# Designing a helical binder for a Rieske domain

How can a small helical protein grip a surface where aromatic rings lie beside charged and hydrogen-bonding groups? Covering nonpolar surface releases water favorably, but covering a polar group costs energy unless the binder supplies a partner for it. Here that problem is posed by the strands and loops of a Rieske 2Fe-2S domain-containing protein from Actinomycetota.

Target sequence: MSSESVRVNVEDVQREGRMELELGGRTVVVFAVDDRFVAYVDTCAHLGGPVCSQGSRHRFYTARVQQDGRVEPYFAPGGEVVIVCPWHGWEYDLNNGVSLADRTKSLKAATVTHDRDELVVSL

Starting binder, a 63-residue miniprotein: MTEEEEQKLIIEDLKKVIKNKEEARETFLKNFDKDSEDKKSLAYLERRIEFYKALLKIVEAQQ

Modelled complex:
Amino acid sequence: MSSESVRVNVEDVQREGRMELELGGRTVVVFAVDDRFVAYVDTCAHLGGPVCSQGSRHRFYTARVQQDGRVEPYFAPGGEVVIVCPWHGWEYDLNNGVSLADRTKSLKAATVTHDRDELVVSL
Amino acid sequence: MTEEEEQKLIIEDLKKVIKNKEEARETFLKNFDKDSEDKKSLAYLERRIEFYKALLKIVEAQQ
């Protein structure tokens, strides 16, 4: 007996940046993040908004306090790893699904495995 | 890519982030209910807008 899974083409996900899938009656979104792939259920941990399908993405921006007390911007290397829920602006790190608004909250992850030119996504 | 070109891209991206969050704030305010959950959500969004604006000012001052 096998669990439900969906296959998508790696090149399509790379080209589009993200792709919506139906898995067990739920919307799951697979993302290309740099040269990795991650997938999450399209449900914001705040109040259920469509964060993955409709959220905007941007690079991770923060600030570091230097030893002399000055505040300097810091920009993590890599691509657009932050996704923002369109309902209330909750931000998530796509690398691990953790909310920047409340680090005790996270997106529900789906499993992604690479099979040649396809990704296999399952809950 | 040069440091100057990267700084220009960062400034453009920060402006886009701020614009997108301000648009979300405007949409939120159109449907704003005085319930406590809406107040907390708005406060969070406003703090994030101010954070990105402060970063933008720092980056622009480095040019």

All structures and binding effects here are computed estimates that only experiments could confirm. Each candidate modifies the working design, the best so far, and is compared with it.

## The Tyr61 patch and the His46 edge

The first candidate combines D13Y and F51Y. Binder Asp13, on helix 1, packs against and hydrogen-bonds to target Tyr61, near the like-charged Glu80. Binder Phe51, on helix 2, rests on Tyr61 and Thr62.

Computed binding goes down sharply. The new Tyr13 reaches target His58, Arg59 and Phe75, and Tyr51 hydrogen-bonds to Thr62, but both leave Tyr61. Binder Tyr52 also loses its hydrogen bond to target Glu91, suggesting that the new contacts disturb the wider fit.

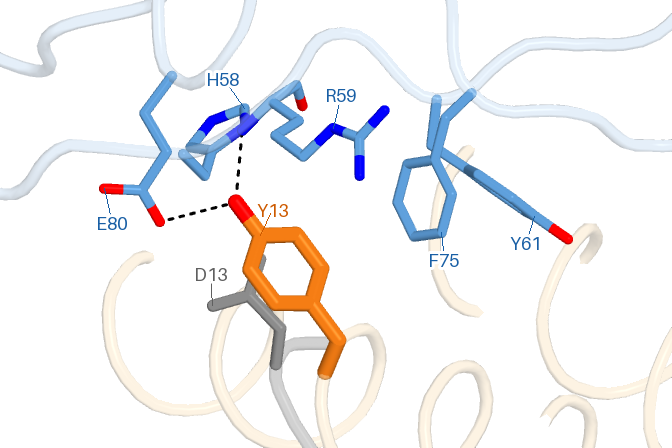
D13Y near target His58, Arg59, Tyr61, Phe75 and Glu80, with the old side chain gray, the new one orange and target residues blue. Only one of the repeated predictions is pictured each time, with dashes for its possible hydrogen bonds; the text counts only contacts that most of the models share.

Next, D13T and L14V shorten or reshape neighboring helix 1 residues that both touch target Tyr61. The pair is predicted to weaken binding greatly, and no reliable bound arrangement emerges. Both replacements branch at the beta carbon, which helices generally disfavor, but without a trustworthy structure the cause stays uncertain.

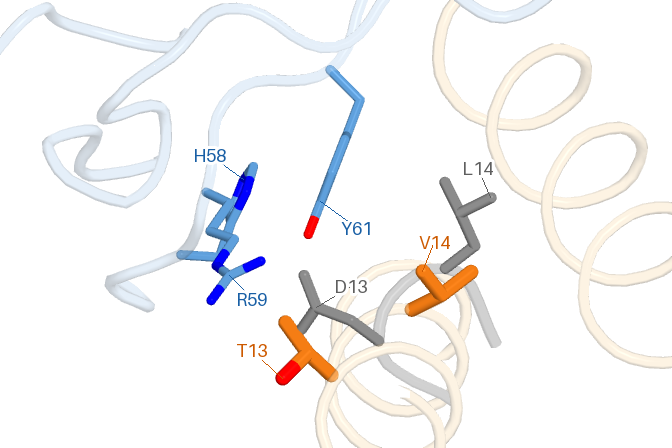
D13T and L14V with target His58, Arg59 and Tyr61.

S41A removes the hydroxyl from a helix 2 serine that grazes target His46. This is expected to hurt. Ala41 has no stable contact, so a polar group may be useful beside that histidine.

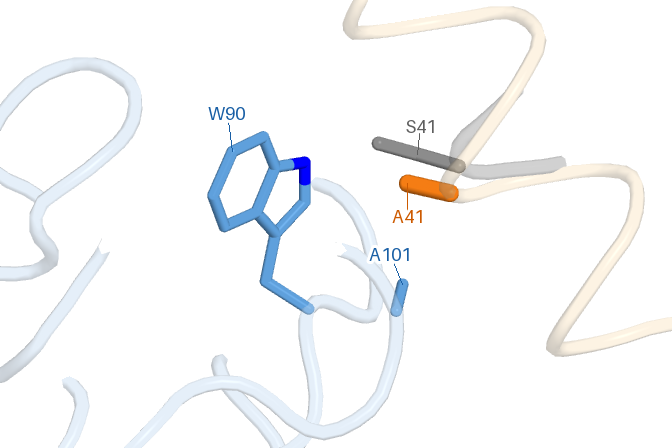
S41A, with the old binder overlaid on the new pose, and target Trp90 and Ala101.

L14V returns, now with E37S. Binder Leu14 lies against target Tyr61, while Glu37, on helix 2, only brushes His46. Computed binding goes down. Val14 still meets Tyr61 and Ser37 has no lasting partner. Polar contacts appear elsewhere, but binder Tyr52 loses its hold on target His58 and Glu91, perhaps because the shorter valine lets the helices shift.

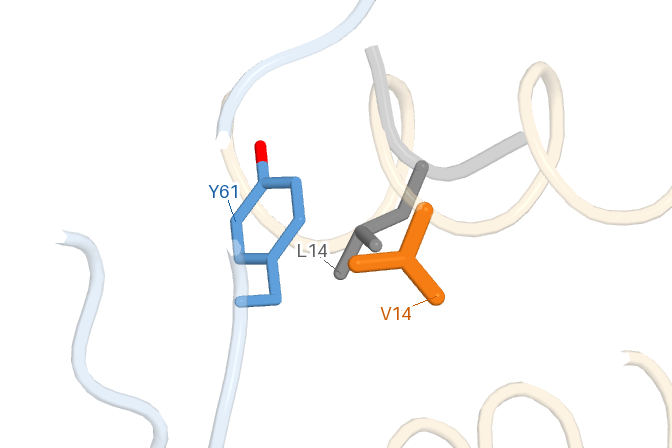
L14V beside target Tyr61.

L14I and E37R revisit the same binder positions, facing target Tyr61 and His46. Together they are predicted to weaken binding. Ile14 keeps the Tyr61 contact, and Arg37 finds nothing steady. The contacts offer no clear explanation, though leucine's shape may suit position 14 better than a beta-branched one.

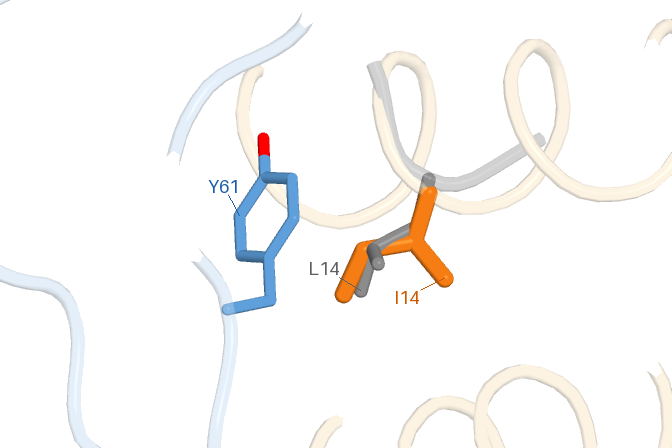
L14I beside target Tyr61.

With I10G, helix 1 gives up a side chain that covers target Phe75. The substitution is expected to hurt. Gly10 hardly reaches the ring, and the likely costs are lost hydrophobic burial and a more flexible helix.

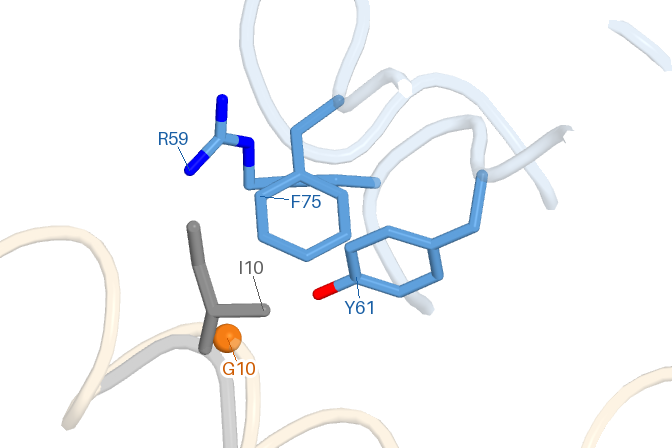
I10G with target Arg59, Tyr61 and Phe75.

## Glu91 and the strands facing helix 2

F28W enlarges a helix 1 ring that sits on target His88, while Y44M replaces a helix 2 tyrosine that touches Ala101 and hydrogen-bonds to Glu91. Computed binding is essentially unchanged. Trp28 spans target His46 and His88, and Met44 keeps Ala101 without the hydrogen bond. Either both are tolerated or their effects cancel, and the starting sequence remains the working design.

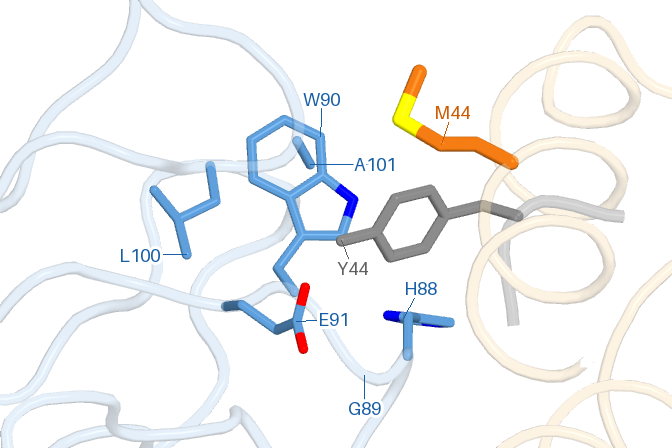
Y44M with target His88, Gly89, Trp90, Glu91 and Ala101.

Another candidate pairs K21Y with E37Y. Binder Lys21, on helix 1, forms a salt bridge with target Glu91, and Glu37 skims His46. Computed binding goes down. Tyr21 packs against target Val84 and Glu91 and hydrogen-bonds to His58 and Glu91, while Tyr37 stays unengaged. These plausible contacts do not explain the loss, which could come from either substitution.

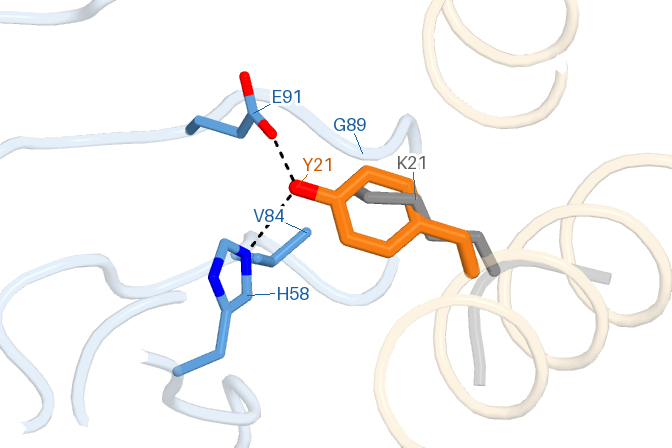
K21Y with target His58, Val84, Gly89 and Glu91.

R48V replaces the helix 2 arginine that lies along target Glu91 and pairs with its charge. It is predicted to weaken binding severely. Val48 scarcely reaches the glutamate, binder Tyr52 loses its hydrogen bond there, and binder Phe51 and Leu55 slip off target Tyr61. The arginine therefore seems both to satisfy a charge and to position its helix.

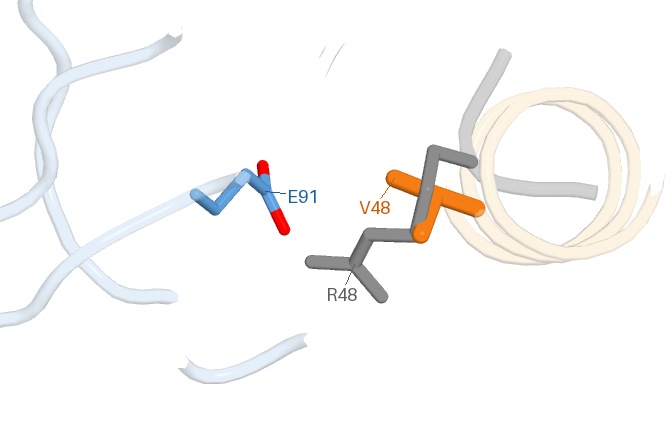
R48V beside target Glu91.

L14I and L55H alter a leucine on each helix. Both leucines touch target Tyr61, and binder Leu55 also covers Pro73. The pair is expected to hurt badly, and the model cannot place the binder with confidence. A polar imidazole may fit this hydrophobic patch poorly, although its effect is not separated from that of the isoleucine.

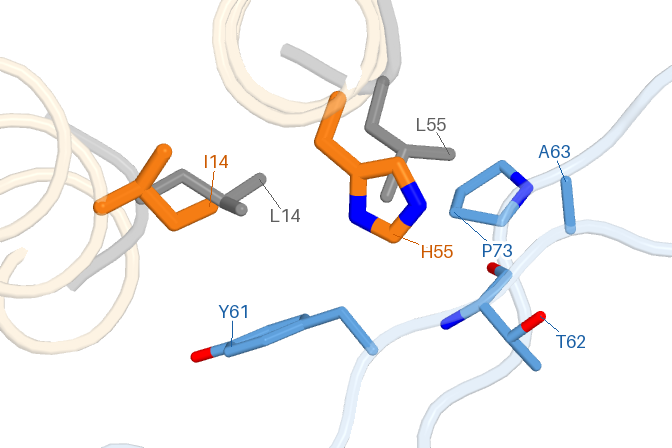
L55H and L14I with target Tyr61, Thr62, Ala63 and Pro73.

At the end of helix 2, I58F and V59R replace residues resting on target Pro73 and Phe75, respectively. Computed binding goes down. Binder Phe58 spreads over target Val71, Glu72 and Pro73, while the new arginine meets Pro73 instead of Phe75. Putting a charge in place of a compact nonpolar group may cost more than the ring adds.

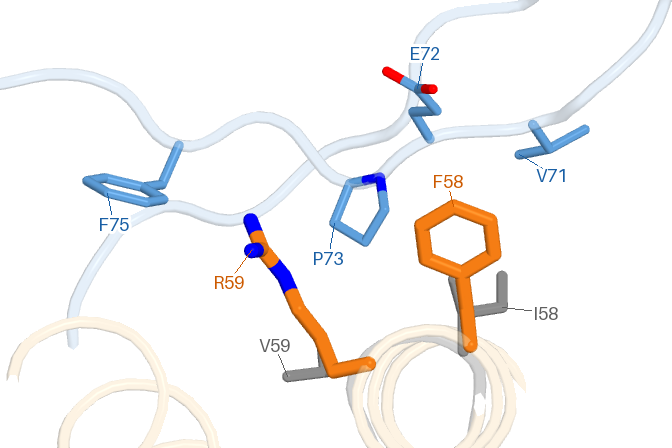
I58F and V59R with target Val71, Glu72, Pro73 and Phe75.

Y44V and R48K change binder residues that both engage target Glu91, with Tyr44 also touching Ala101. They are predicted to weaken binding. Lys48 preserves the salt bridge but not the packing, and Val44 has no steady contact. Keeping the charge is apparently insufficient when both side chains shrink.

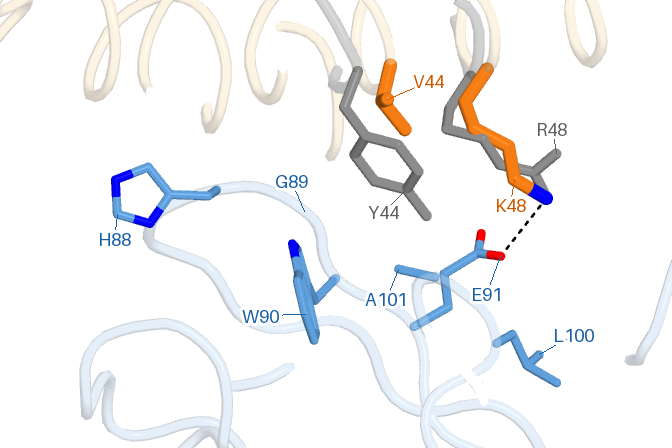
Y44V and R48K with target His88, Gly89, Trp90, Glu91 and Ala101.

## The His88 loop and the flanks of the site

K21F, made alone, removes the binder lysine's salt bridge to target Glu91. Computed binding goes up, and this candidate becomes the working design. Phe21 lies across target Val84, Gly89 and Glu91, and binder Leu45 now meets His88.

A nonpolar ring probably covers this surface better than lysine does, while binder Arg48 still pairs with Glu91. The earlier tyrosine candidate may have paid for burying its hydroxyl, or for its accompanying E37Y.

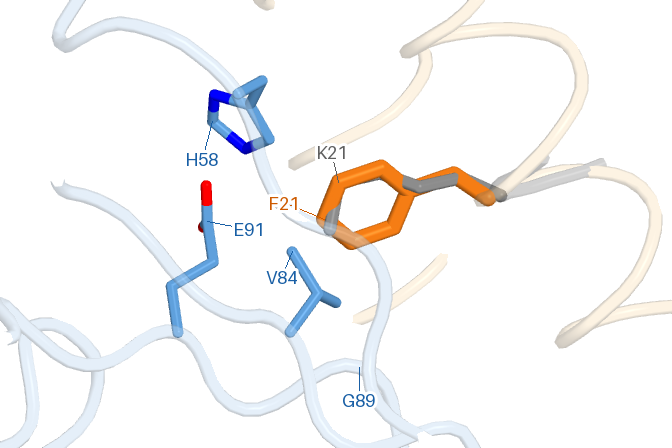
K21F with target His58, Val84, Gly89 and Glu91.

A24I and S41D come next. Binder Ala24, on helix 1, only just reaches target Pro86, and Ser41 now rests against His88. The pair is predicted to strengthen binding, so both substitutions are carried forward.

Ile24 fits against target Pro86, His88 and Gly89, while Asp41 keeps His88 and hydrogen-bonds to His46. Better filling and a new polar partner could each contribute, and this candidate cannot separate them.

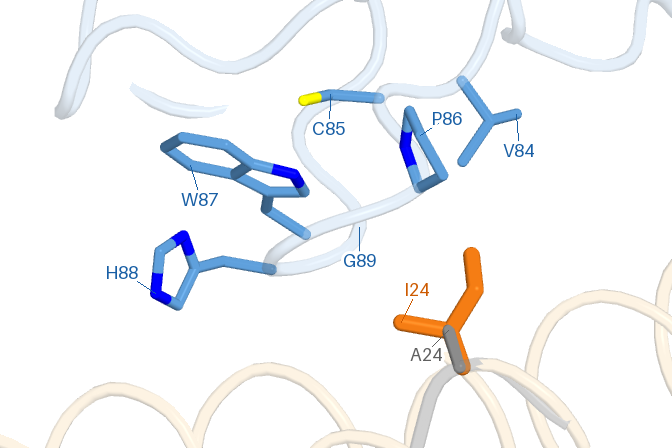
A24I beside the target segment from Val84 to Gly89, including Pro86 and His88.

K40F replaces a helix 2 lysine that has no regular target contact. Computed binding stays about level, and the substitution is not kept. Phe40 is equally unengaged, so its ring presumably has no target surface to bury.

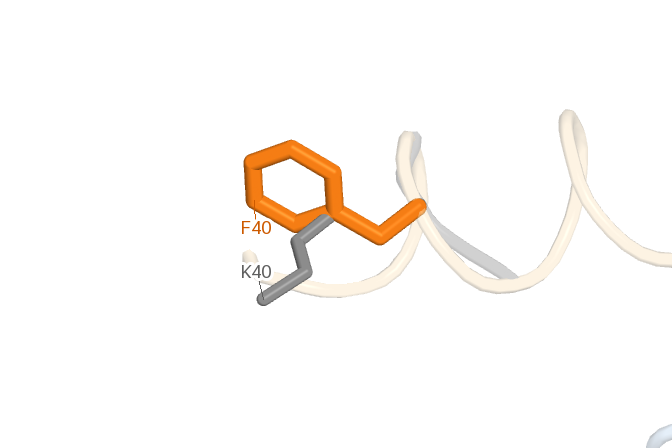
K40F, with no target residue near enough to show.

E37D shortens a binder glutamate that by now has no stable contact either. This is expected neither to help nor to hurt, and Glu37 stays. Asp37 retains the charge and, like every replacement tried here, finds no lasting partner.

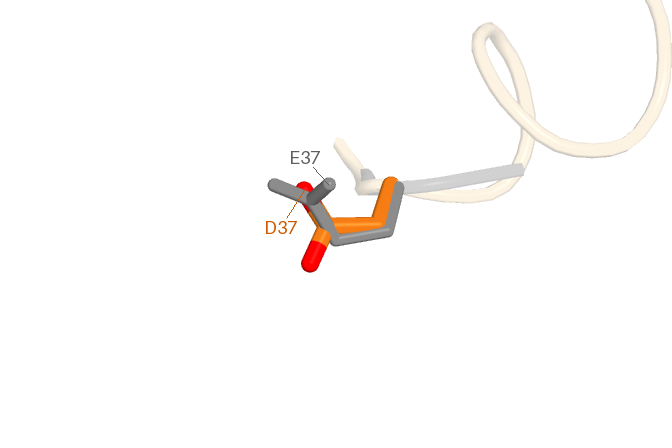
E37D, with no target residue within drawing range.

F21S and L45T introduce small polar groups where binder Phe21 covers target Val84, Gly89 and Glu91 and binder Leu45 touches His88. Computed binding goes down. Ser21 loses contact, while Thr45 hydrogen-bonds to the His88 backbone. Further hydrogen bonds form nearby, but they apparently cannot repay the lost nonpolar packing.

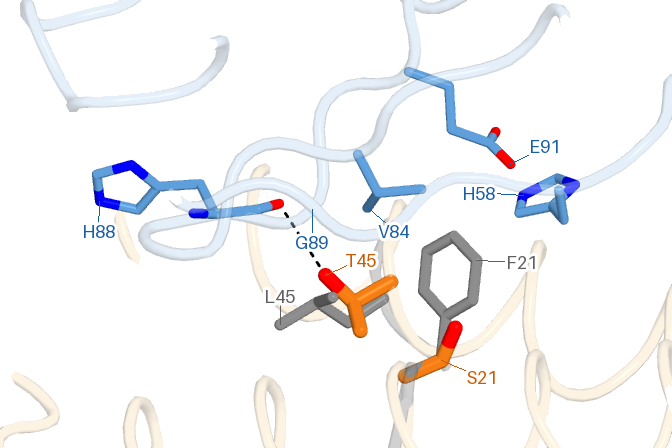
F21S and L45T with target His58, Val84, His88, Gly89 and Glu91.

I58Y puts a ring where the binder's isoleucine touches target Val71 and Pro73. No appreciable change in binding is predicted, so the isoleucine stays. Tyr58 retains only Pro73. This tolerance of a ring hints that V59R was the costlier partner of I58F.

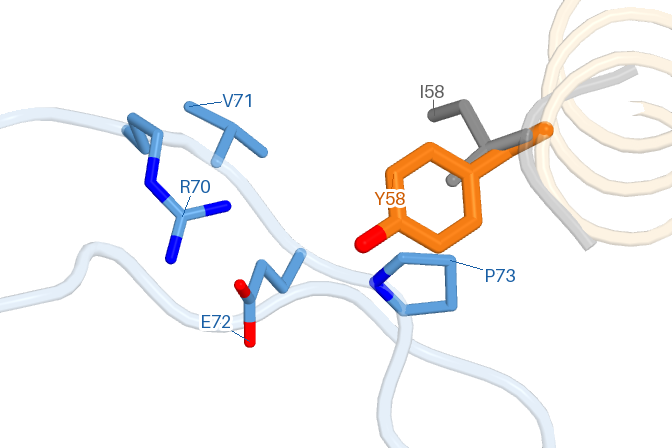
I58Y with target Arg70, Val71, Glu72 and Pro73.

## The interface as a whole

The best design carries K21F, A24I and S41D. It is predicted to bind much more strongly than the start, with a confidently modelled interface.

Final sequence: MTEEEEQKLIIEDLKKVIKNFEEIRETFLKNFDKDSEDKKDLAYLERRIEFYKALLKIVEAQQ

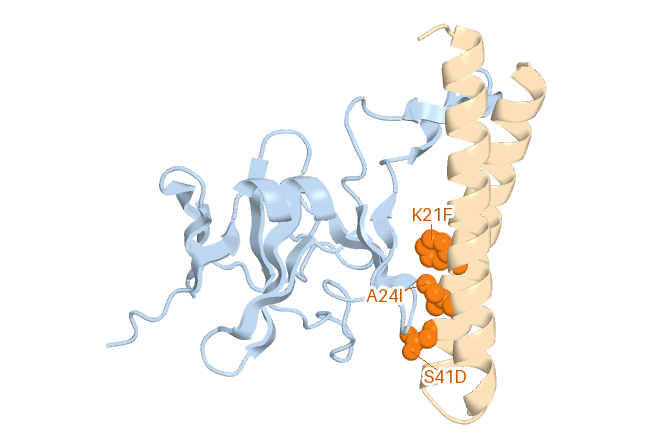
The final complex, with the target pale blue, the binder pale orange and side chains that differ from the start as orange spheres.

The predictions favor nonpolar coverage of target Tyr61, Pro73 and Phe75 by binder Ile10, Leu14, Leu55 and Val59, with Asp13 hydrogen-bonding to Tyr61 and Phe51 beside Thr62. At target Glu91, they favor a long, positive Arg48, accompanied by the hydroxyl of Tyr52. Around the target's His88 loop, they favor a nonpolar ring at binder position 21 and, judged in pairs, hydrophobic Ile24 and Leu45 and a hydrogen-bonding Asp41 facing His46.

Binder positions 37 and 40 offer little to gain, and position 58 accepts isoleucine or tyrosine. The predictions discourage shrinking the side chains that cover the site, placing polar groups on its hydrophobic patches, and adding hydrogen bonds at the expense of packing.